# Editing an antibody Fv against a BamE domain protein

The target was an outer membrane protein assembly factor BamE domain-containing protein from Verrucomicrobiota.

Target sequence: MMKAGRLQCVWLALGALLFSCTGERLTPANVDQVTEGMSKKQVESILGPPTSVETKDFMLLKRTTYVYRQSNGTVTVLFKDDKVAAKSSTLPPK

Starting Fv, with its heavy (H:) and light (L:) chains each numbered sequentially: VH: QVQLQESGPGLVKPSETLSLTCTVSGGSIDDDRLAWTWIRQSPGKGLEWIGHIQANGRTFYNPSLKSRLTISIDTSKTQFSLKLSSVTAADTAIYYCVRIDPRLDKDIWGQGTMVTVSS VL: DIQMTQSPSSLSASVGDRVTITCQASQDIGFEFNWYQQKPGKAPKLLIYDAVSLQTGVPSRFSGSGSGTDFTFTISSLQPEDIATYFCQHDAESPSAFGGGTKVEIK

This is the structural model for those sequences.
């Protein structure tokens, strides 16, 4: 099972440390870089593609939530009108 | 500064139609990204969302009221309205009109108007 | 439809006490959740939007936390002017809904 992404990525031999693992970008430091007003593309460049996407448009304002699920926690990022409006994380601190 | 004021009869007989108007001053109501909303409050049900209308005429109604409910908007008069037919004592409440701007996370409430359904 | 279960229905506390009110949504609503304050004879006033964000002009003793289904409202140090009824509300989908309210009093 992938744990914090870091341990599973480094089990490979020393000469293969150039590998980039799925979920490696979902770190507390990278979550801290996500700030209000960022676009979806900016968030994806920092955190990678989300595990799932939920969209609501109850009042014509498009509201989208990116959900990033890992075994050690979940990160959610709320977008209003395609801009970051809020975030929540249960990832353990580094 | 935008202000909302409810108006209409304070007493309505059972089985008749409750009719309220919200007059908006200090701004226009032709922005399609605002929700022009009715909310009521009663001792039995607390705060209850009735529905809203957008400037383009799109409506969203609480399913519990939808069969009796019409919300309308008149952008030329800067007003929106509520009609609730076949009223009973359960419709006795304070009725609020509310402008919701989800882009700014703001709302503007009217002062509320008491409507009593009684013989 | 999404139901909001708010507790307690009333509470009594002393000036300076920490006050906590909770709401549960019947389904995951993310951050589409607000807290309102209502004083007698007045319309409700929005205090907290997006579950966690403090509205402009609202004192910093008020806070909100949670996302998904479980939400908490806290007054860190109760003041006499905080006597009111507090309501949670979701706006995740039609119909929007409010919790049953929590009446806060000074004992």
């Amino acid at each position: 099972m992938m744990k914090a992404g870091r341990l599973q990525c480094v089990w490979l031999a020393l000469g293969a440390l150039l590998f980039s693992c799925t979920g490696e970008r979902l770190t507390p430091a990278n979550v801290d870089q996500v700030t209000e007003g960022m676009s979806k593309k900016q968030v994806e460049s920092i955190l990678g593609p989300p595990t799932s996407v939920e969209t609501k448009d109850f009042m014509l304002l498009k509201r989208t939530t990116y959900v990033y699920r890992q075994s050690n926690g979940t990160v959610t990022v709320l977008f209003k009108d395609d801009k970051v409006a809020a975030k929540s994380s249960t990832l353990p601190p580094k | 500064q935008v202000q909302l004021q409810e108006s209409g009869p304070g007493l309505v007989k059972p089985s008749e139609t409750l009719s309220l108007t919200c007059t908006v001053s200090g701004g226009s109501i032709d922005d399609d990204r605002l929700a022009w909303t009715w909310i009521r409050q009663s001792p039995g049900k607390g705060l209850e969302w009735i529905g809203h209308i957008q400037a383009n005429g799109r409506t969203f109604y609480n399913p519990s009221l939808k069969s009796r409910l019409t919300i309308s908007i008149d952008t030329s008069k800067t007003q929106f309205s509520l009609k609730l037919s076949s009223v009973t004592a359960a419709d006795t409440a304070i009725y609020y009109c509310v402008r919701i701007d989800p882009r700014l996370d703001k709302d503007i409430w009217g002062q509320g108007t008491m409507v009593t359904v009684s013989s | 439809d999404i139901q909001m279960t708010q507790s307690p229905s009333s509470l009594s506390a002393s000036v300076g006490d920490r006050v906590t009110i909770t709401c549960q949504a019947s389904q995951d609503i993310g951050f589409e959740f607000n807290w309102y304050q209502q004083k007698p004879g007045k319309a409700p006033k929005l205090l907290i939007y997006d579950a966690v964000s403090l509205q402009t002009g609202v004192p910093s003793r008020f806070s909100g936390s949670g996302s998904g289904t479980d939400f908490t409202f806290t007054i860190s140090s109760l003041q006499p002017e905080d006597i009111a009824t507090y309501f949670c509300q979701h706006d995740a989908e039609s119909p929007s809904a409010f919790g049953g309210g929590t009446k806060v009093e000074i004992k």

All structures and binding outcomes described here were predicted by computation, and none was measured.

## The light-chain loops

The first design changed L:Ser96 to Thr in CDR-L3, and predicted affinity stayed level with that of the starting Fv. Neither antibody could be placed reliably on the target, so the added methyl group could not be tied to any contact. The starting Fv remained the current lead.

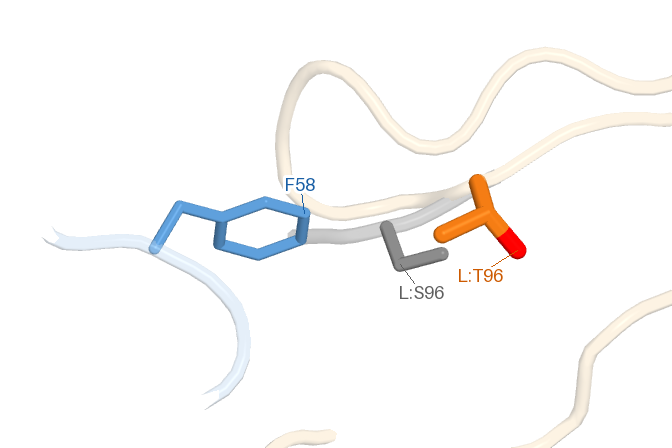
L:Ser96 to Thr near target Phe58, with the old side chain in gray, the new one in orange and the target in blue. In every panel, a dashed line is a polar contact in that particular model; some don't hold up in repeat predictions, and the text doesn't count them.

With L:Gly30 to Leu in CDR-L1, engagement with the target was predicted to be enhanced. The antibody now took up a defined position, with the leucine against target Glu54 and Thr65. Glycine has no side chain and leaves a loop flexible, so leucine may have both supplied a packing surface and steadied the loop. This design became the current lead.

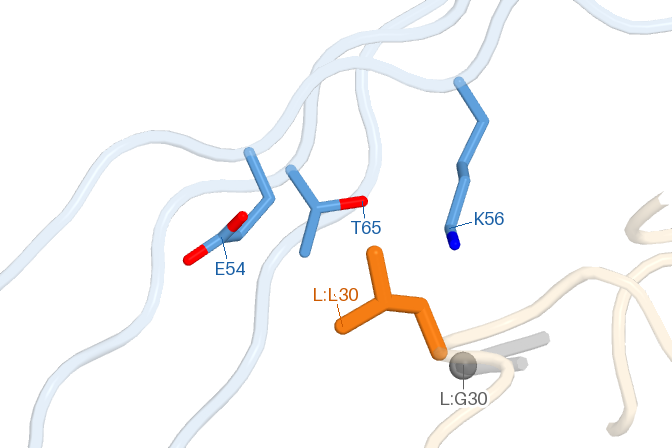
L:Gly30 to Leu, with target Glu54, Lys56 and Thr65.

The adjacent edit L:Phe31 to Leu gave a far tighter predicted binder than the current lead. The phenyl ring had spread over target Thr65, Thr76, Val77, Leu78, Ala86, Lys87 and Ser88, of which leucine kept Thr76, Leu78, Ala86 and Lys87. Elsewhere, H:Ala35 met target Leu60, H:Arg103 met target Leu61, and the backbone of L:Gly66 formed a hydrogen bond to target Ser88, although L:Glu32 lost its packing against target Lys56. The smaller side chain probably let the whole Fv settle better against the target's strands. The edit was carried forward.

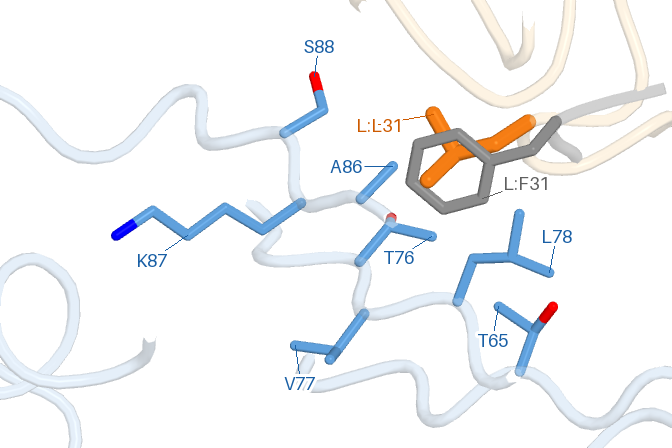
L:Phe31 to Leu, with target residues including Thr76, Leu78, Ala86 and Lys87.

## Around the target's Met59–Leu60 loop and Lys80

As a result of H:Gln54 to Val in CDR-H2, computed affinity was gained. Both side chains lay against target Leu60, and with valine in place H:Phe60 also reached that residue. A compact nonpolar group plausibly suited the leucine better than a flexible side chain ending in an amide. The valine was kept in the current lead.

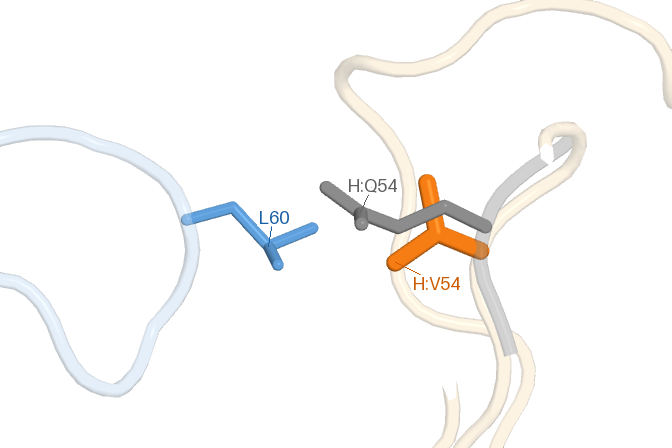
H:Gln54 to Val, with target Leu60.

In the design combining H:Asp105 to Asn in CDR-H3 with L:Ser96 to Ile in CDR-L3, the modelled interaction was strengthened. The asparagine replaced a salt bridge to target Lys80 with a hydrogen bond, while the isoleucine kept serine's contact with target Phe58 and extended to Met59. H:His52 moved from target Phe58 to Met59, and L:Glu32 gained packing and a salt bridge with target Lys56. H:Trp49 lost contact with target Phe58, as did H:Ala35 with target Leu60. Better nonpolar cover of Met59 is one possible explanation, but neither edit was tested alone, so the gain belonged to the pair. Both were carried forward.

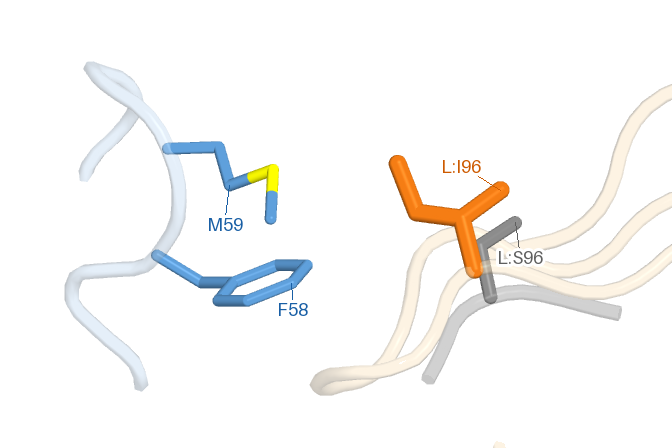
L:Ser96 to Ile, with target Phe58 and Met59.

## The strand face and the edges of the interface

For the reversion L:Leu31 to Phe, predicted affinity fell sharply relative to the current lead. The ring again reached target Thr65, Val77 and Ser88 in addition to the residues that leucine touched. Touching more of the target evidently did not amount to fitting it better, perhaps because the rigid ring was too bulky for this patch. Leucine was retained.

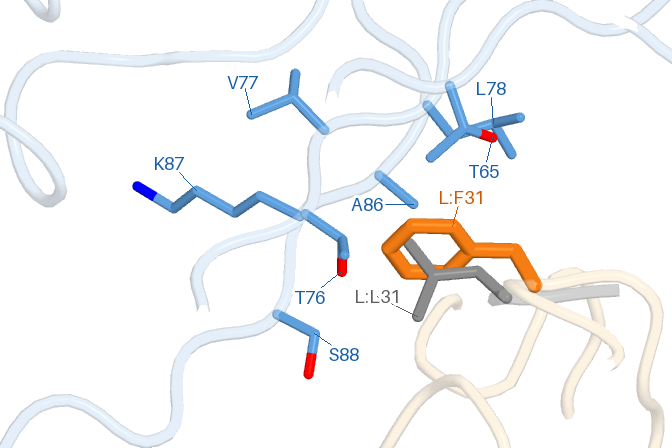
L:Leu31 to Phe, with target Thr65, Thr76 through Leu78, and Ala86 through Ser88.

When the binder took on H:Leu34 to Met in CDR-H1, its engagement was expected to be preserved. Each side chain only grazed target Leu60, so exchanging one nonpolar residue for another of similar size changed little at the interface. The current lead was unchanged.

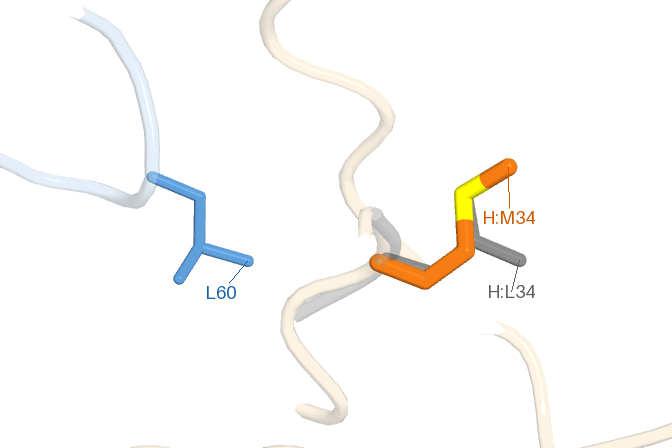
H:Leu34 to Met, with target Leu60.

Changing L:Glu93 to Val in CDR-L3 gave a binder predicted to be about as tight as the current lead. Glutamate had marginal contact with target Phe58, and valine had marginal contact with both Phe58 and Lys56. The lost charge had formed no salt bridge with the target, and the new nonpolar group apparently buried too little to matter. The edit was not adopted.

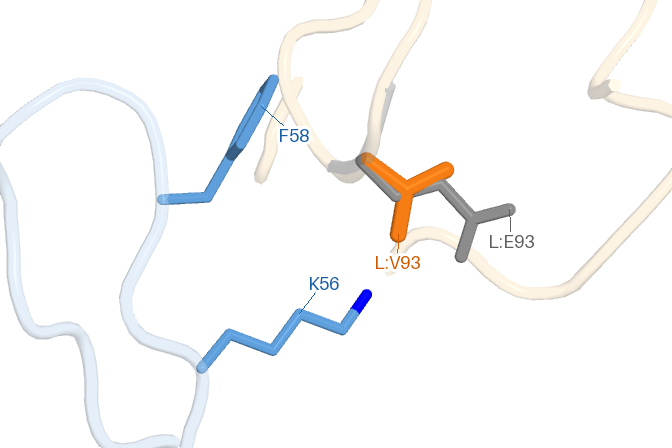
L:Glu93 to Val, with target Lys56 and Phe58.

With H:Arg58 to Lys in CDR-H2, computed affinity was neither gained nor lost. Arginine had brushed target Leu60, whereas lysine kept the positive charge but made no consistent contact. That glancing contact seemed to contribute little, and the current lead kept its arginine.

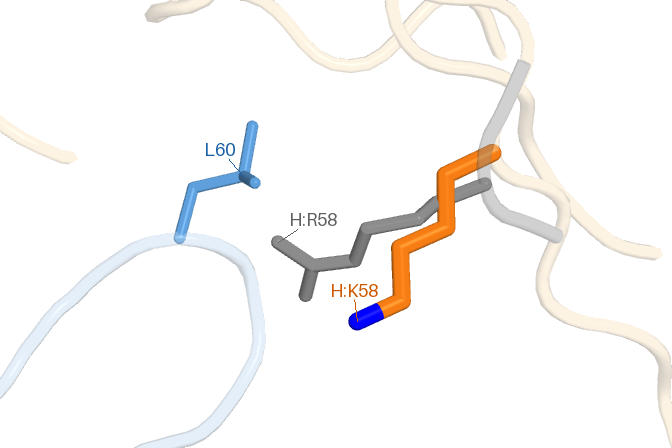
H:Arg58 to Lys, with target Leu60.

In the L:Leu31 to Ala design, the modelled interaction was greatly weakened. Alanine reached only target Ala86, giving up Thr76, Leu78 and Lys87. Also lost were the salt bridge from L:Asp28 to target Arg69, the packing of L:Leu30 against target Glu54, and the hydrogen bond from L:Gly66 to target Ser88. A new backbone hydrogen bond from L:Ala92 to target Lys56 did not compensate. A methyl group was probably too small to fill the site and hold the neighboring contacts in place, and the edit was discarded.

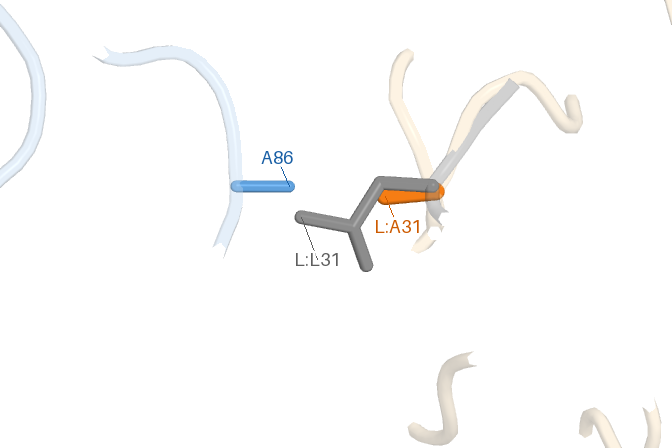
L:Leu31 to Ala, with target Ala86 and the old binder superimposed on the new pose.

## CDR-L2 and the target's Ala85–Ser88 strand

For L:Ser53 to Met, predicted affinity stayed level. Serine had been at the limit of contact with target Ala85 and Ala86, and methionine packed directly against Ala86. The added contact brought no clear benefit, possibly because ordering a long, flexible side chain has its own cost. Serine remained in the current lead.

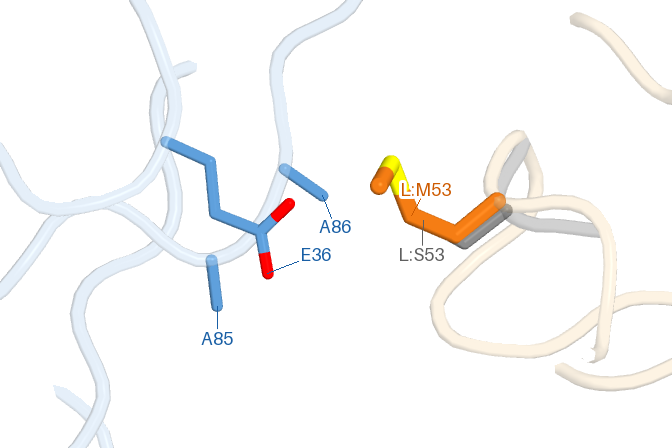
L:Ser53 to Met, with target Glu36, Ala85 and Ala86.

With the neighboring edit L:Val52 to Tyr, engagement was predicted to be severely impaired. Valine had only skimmed target Ala86, Lys87 and Ser88, while tyrosine rested against Ser88. The light chain lost its hydrogen bonds from L:Gly66 to target Ser88 and from L:Ser67 to target Thr76, along with the salt bridge from L:Asp28 to target Arg69. Across the interface, H:Phe60 gained contact with target Leu60, and H:Arg103 hydrogen-bonded to that residue's backbone and packed against target Leu61. This pattern suggested that the large ring tilted the Fv away from its light-chain polar contacts. Valine was retained.

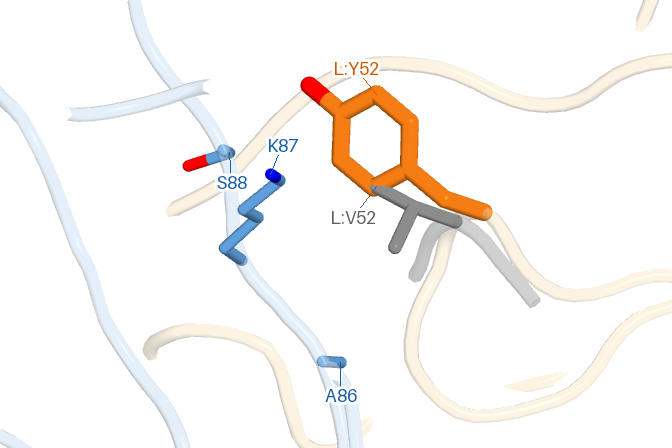
L:Val52 to Tyr, with target Ala86, Lys87 and Ser88.

## The heavy-chain loops and CDR-L1

Pairing H:Asp32 to His in CDR-H1 with L:Leu31 to Val gave a looser predicted binder than the current lead. Histidine, like aspartate, hardly reached target Leu60. Valine held on to target Thr76 and Leu78 but lost Ala86 and Lys87. The shorter light-chain residue was the likelier cause, although this design did not separate the two edits. Neither was kept.

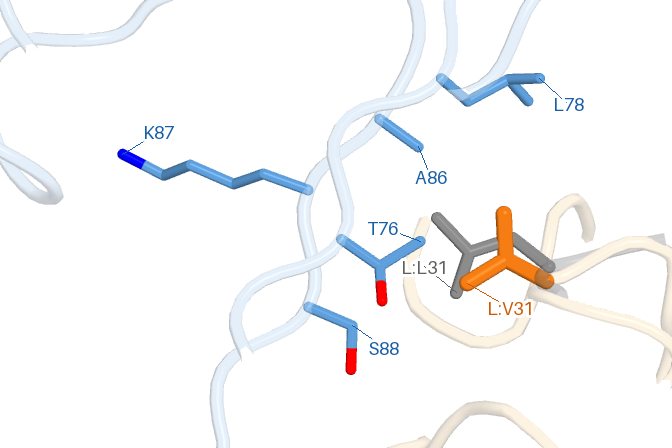
L:Leu31 to Val, with target Thr76, Leu78, Ala86, Lys87 and Ser88.

As a result of H:Arg103 to Lys in CDR-H3 together with L:Leu31 to Ala, much of the computed affinity was lost. Lysine formed a salt bridge with target Asp81, where arginine had only lightly touched target Leu61. Alanine made no stable contact, however, and both the L:Glu32 salt bridge to target Arg63 and the L:Ser67 hydrogen bond to target Thr76 disappeared. Alanine alone had already caused a large predicted loss, and the lysine did not rescue it, though its separate effect remained unknown. The current lead stood.

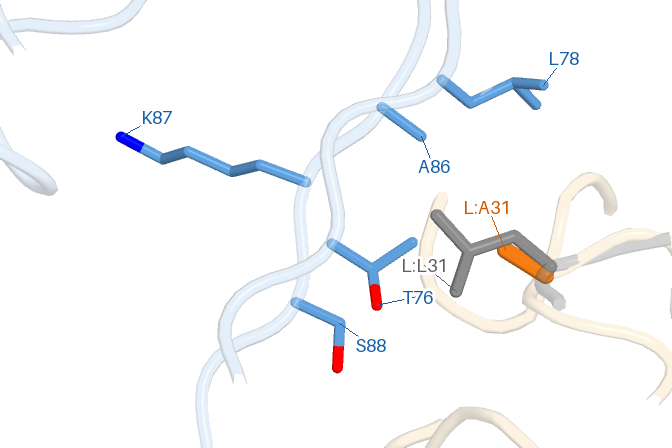
L:Leu31 to Ala, with target Thr76, Leu78, Ala86, Lys87 and Ser88.

In the H:Asp32 to Ile design, the modelled interaction was preserved. Both residues sat at the fringe of target Leu60, apparently too far out for the switch from charged to nonpolar to count. The edit was not carried forward.

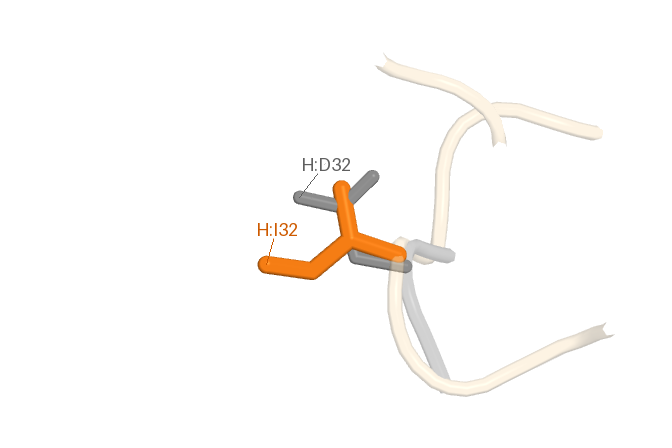
H:Asp32 to Ile, with no target residue near enough to be drawn.

For L:Leu30 to Phe, predicted affinity stayed level with the current lead. The ring kept the contacts with target Glu54 and Thr65 and added Val67. H:Arg103 gained packing against target Leu61 and a hydrogen bond to the backbone of target Leu60, while the L:Ala92 backbone bonded to target Lys56. The contacts did not explain why these additions brought no gain. Unlike its neighbor, this position tolerated an aromatic ring, but leucine was kept.

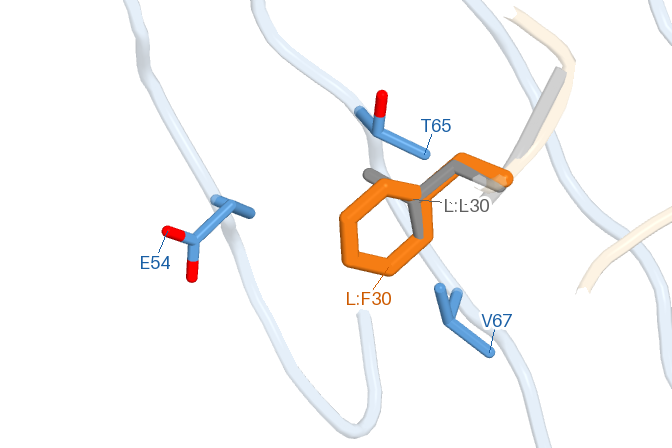
L:Leu30 to Phe, with target Glu54, Thr65 and Val67.

## The whole interface

The best design carried L:Gly30 to Leu, L:Phe31 to Leu, L:Ser96 to Ile, H:Gln54 to Val and H:Asp105 to Asn. Its interface was modelled with confidence, and it was predicted to bind far better than the starting Fv.

Final sequence: VH: QVQLQESGPGLVKPSETLSLTCTVSGGSIDDDRLAWTWIRQSPGKGLEWIGHIVANGRTFYNPSLKSRLTISIDTSKTQFSLKLSSVTAADTAIYYCVRIDPRLNKDIWGQGTMVTVSS VL: DIQMTQSPSSLSASVGDRVTITCQASQDILLEFNWYQQKPGKAPKLLIYDAVSLQTGVPSRFSGSGSGTDFTFTISSLQPEDIATYFCQHDAESPIAFGGGTKVEIK

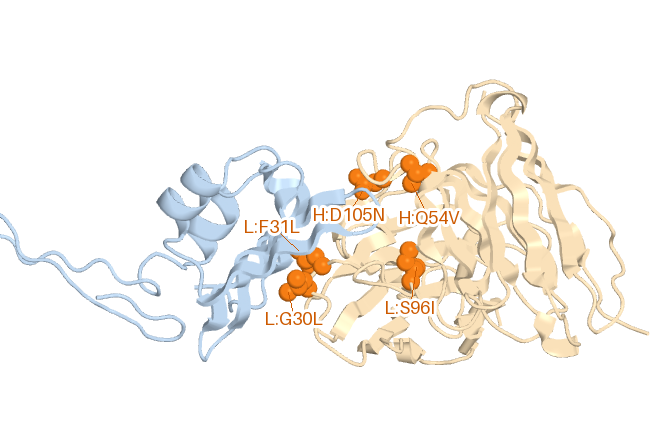
The final complex, with the target in pale blue, the binder in pale orange and the side chains that differ from the start as orange spheres.

On the target's strands, the predictions favored a medium-sized aliphatic residue at L:31, spanning target Thr76, Leu78, Ala86 and Lys87. Leucine did far better there than phenylalanine or alanine, and valine appeared too short in the one paired design that contained it. At L:30, leucine was preferred to glycine, and phenylalanine served about equally well.

Polar contacts surrounded this patch in the best model. Acidic residues met the target's basic ones, with L:Asp28 at Arg69, L:Glu32 at Lys56 and Arg63, L:Asp50 at Lys80, and L:Asp91 at Arg63. Framework residues L:Gly66 and L:Ser67 hydrogen-bonded to target Ser88 and Thr76, respectively. None of these binder residues was edited, so their importance was inferred from the structures.

Along target Phe58 to Leu61, the predictions favored nonpolar cover, with valine at H:54 and, in combination with H:Asn105, isoleucine at L:96. H:Trp49, H:His52, H:Phe60 and H:Pro102 completed that surface. Single edits at the peripheral positions H:32, H:34, H:58, L:53 and L:93 made little difference. The predictions argued most strongly against a much larger or smaller residue at L:31 and against a bulky ring such as tyrosine at L:52, even where these created new contacts.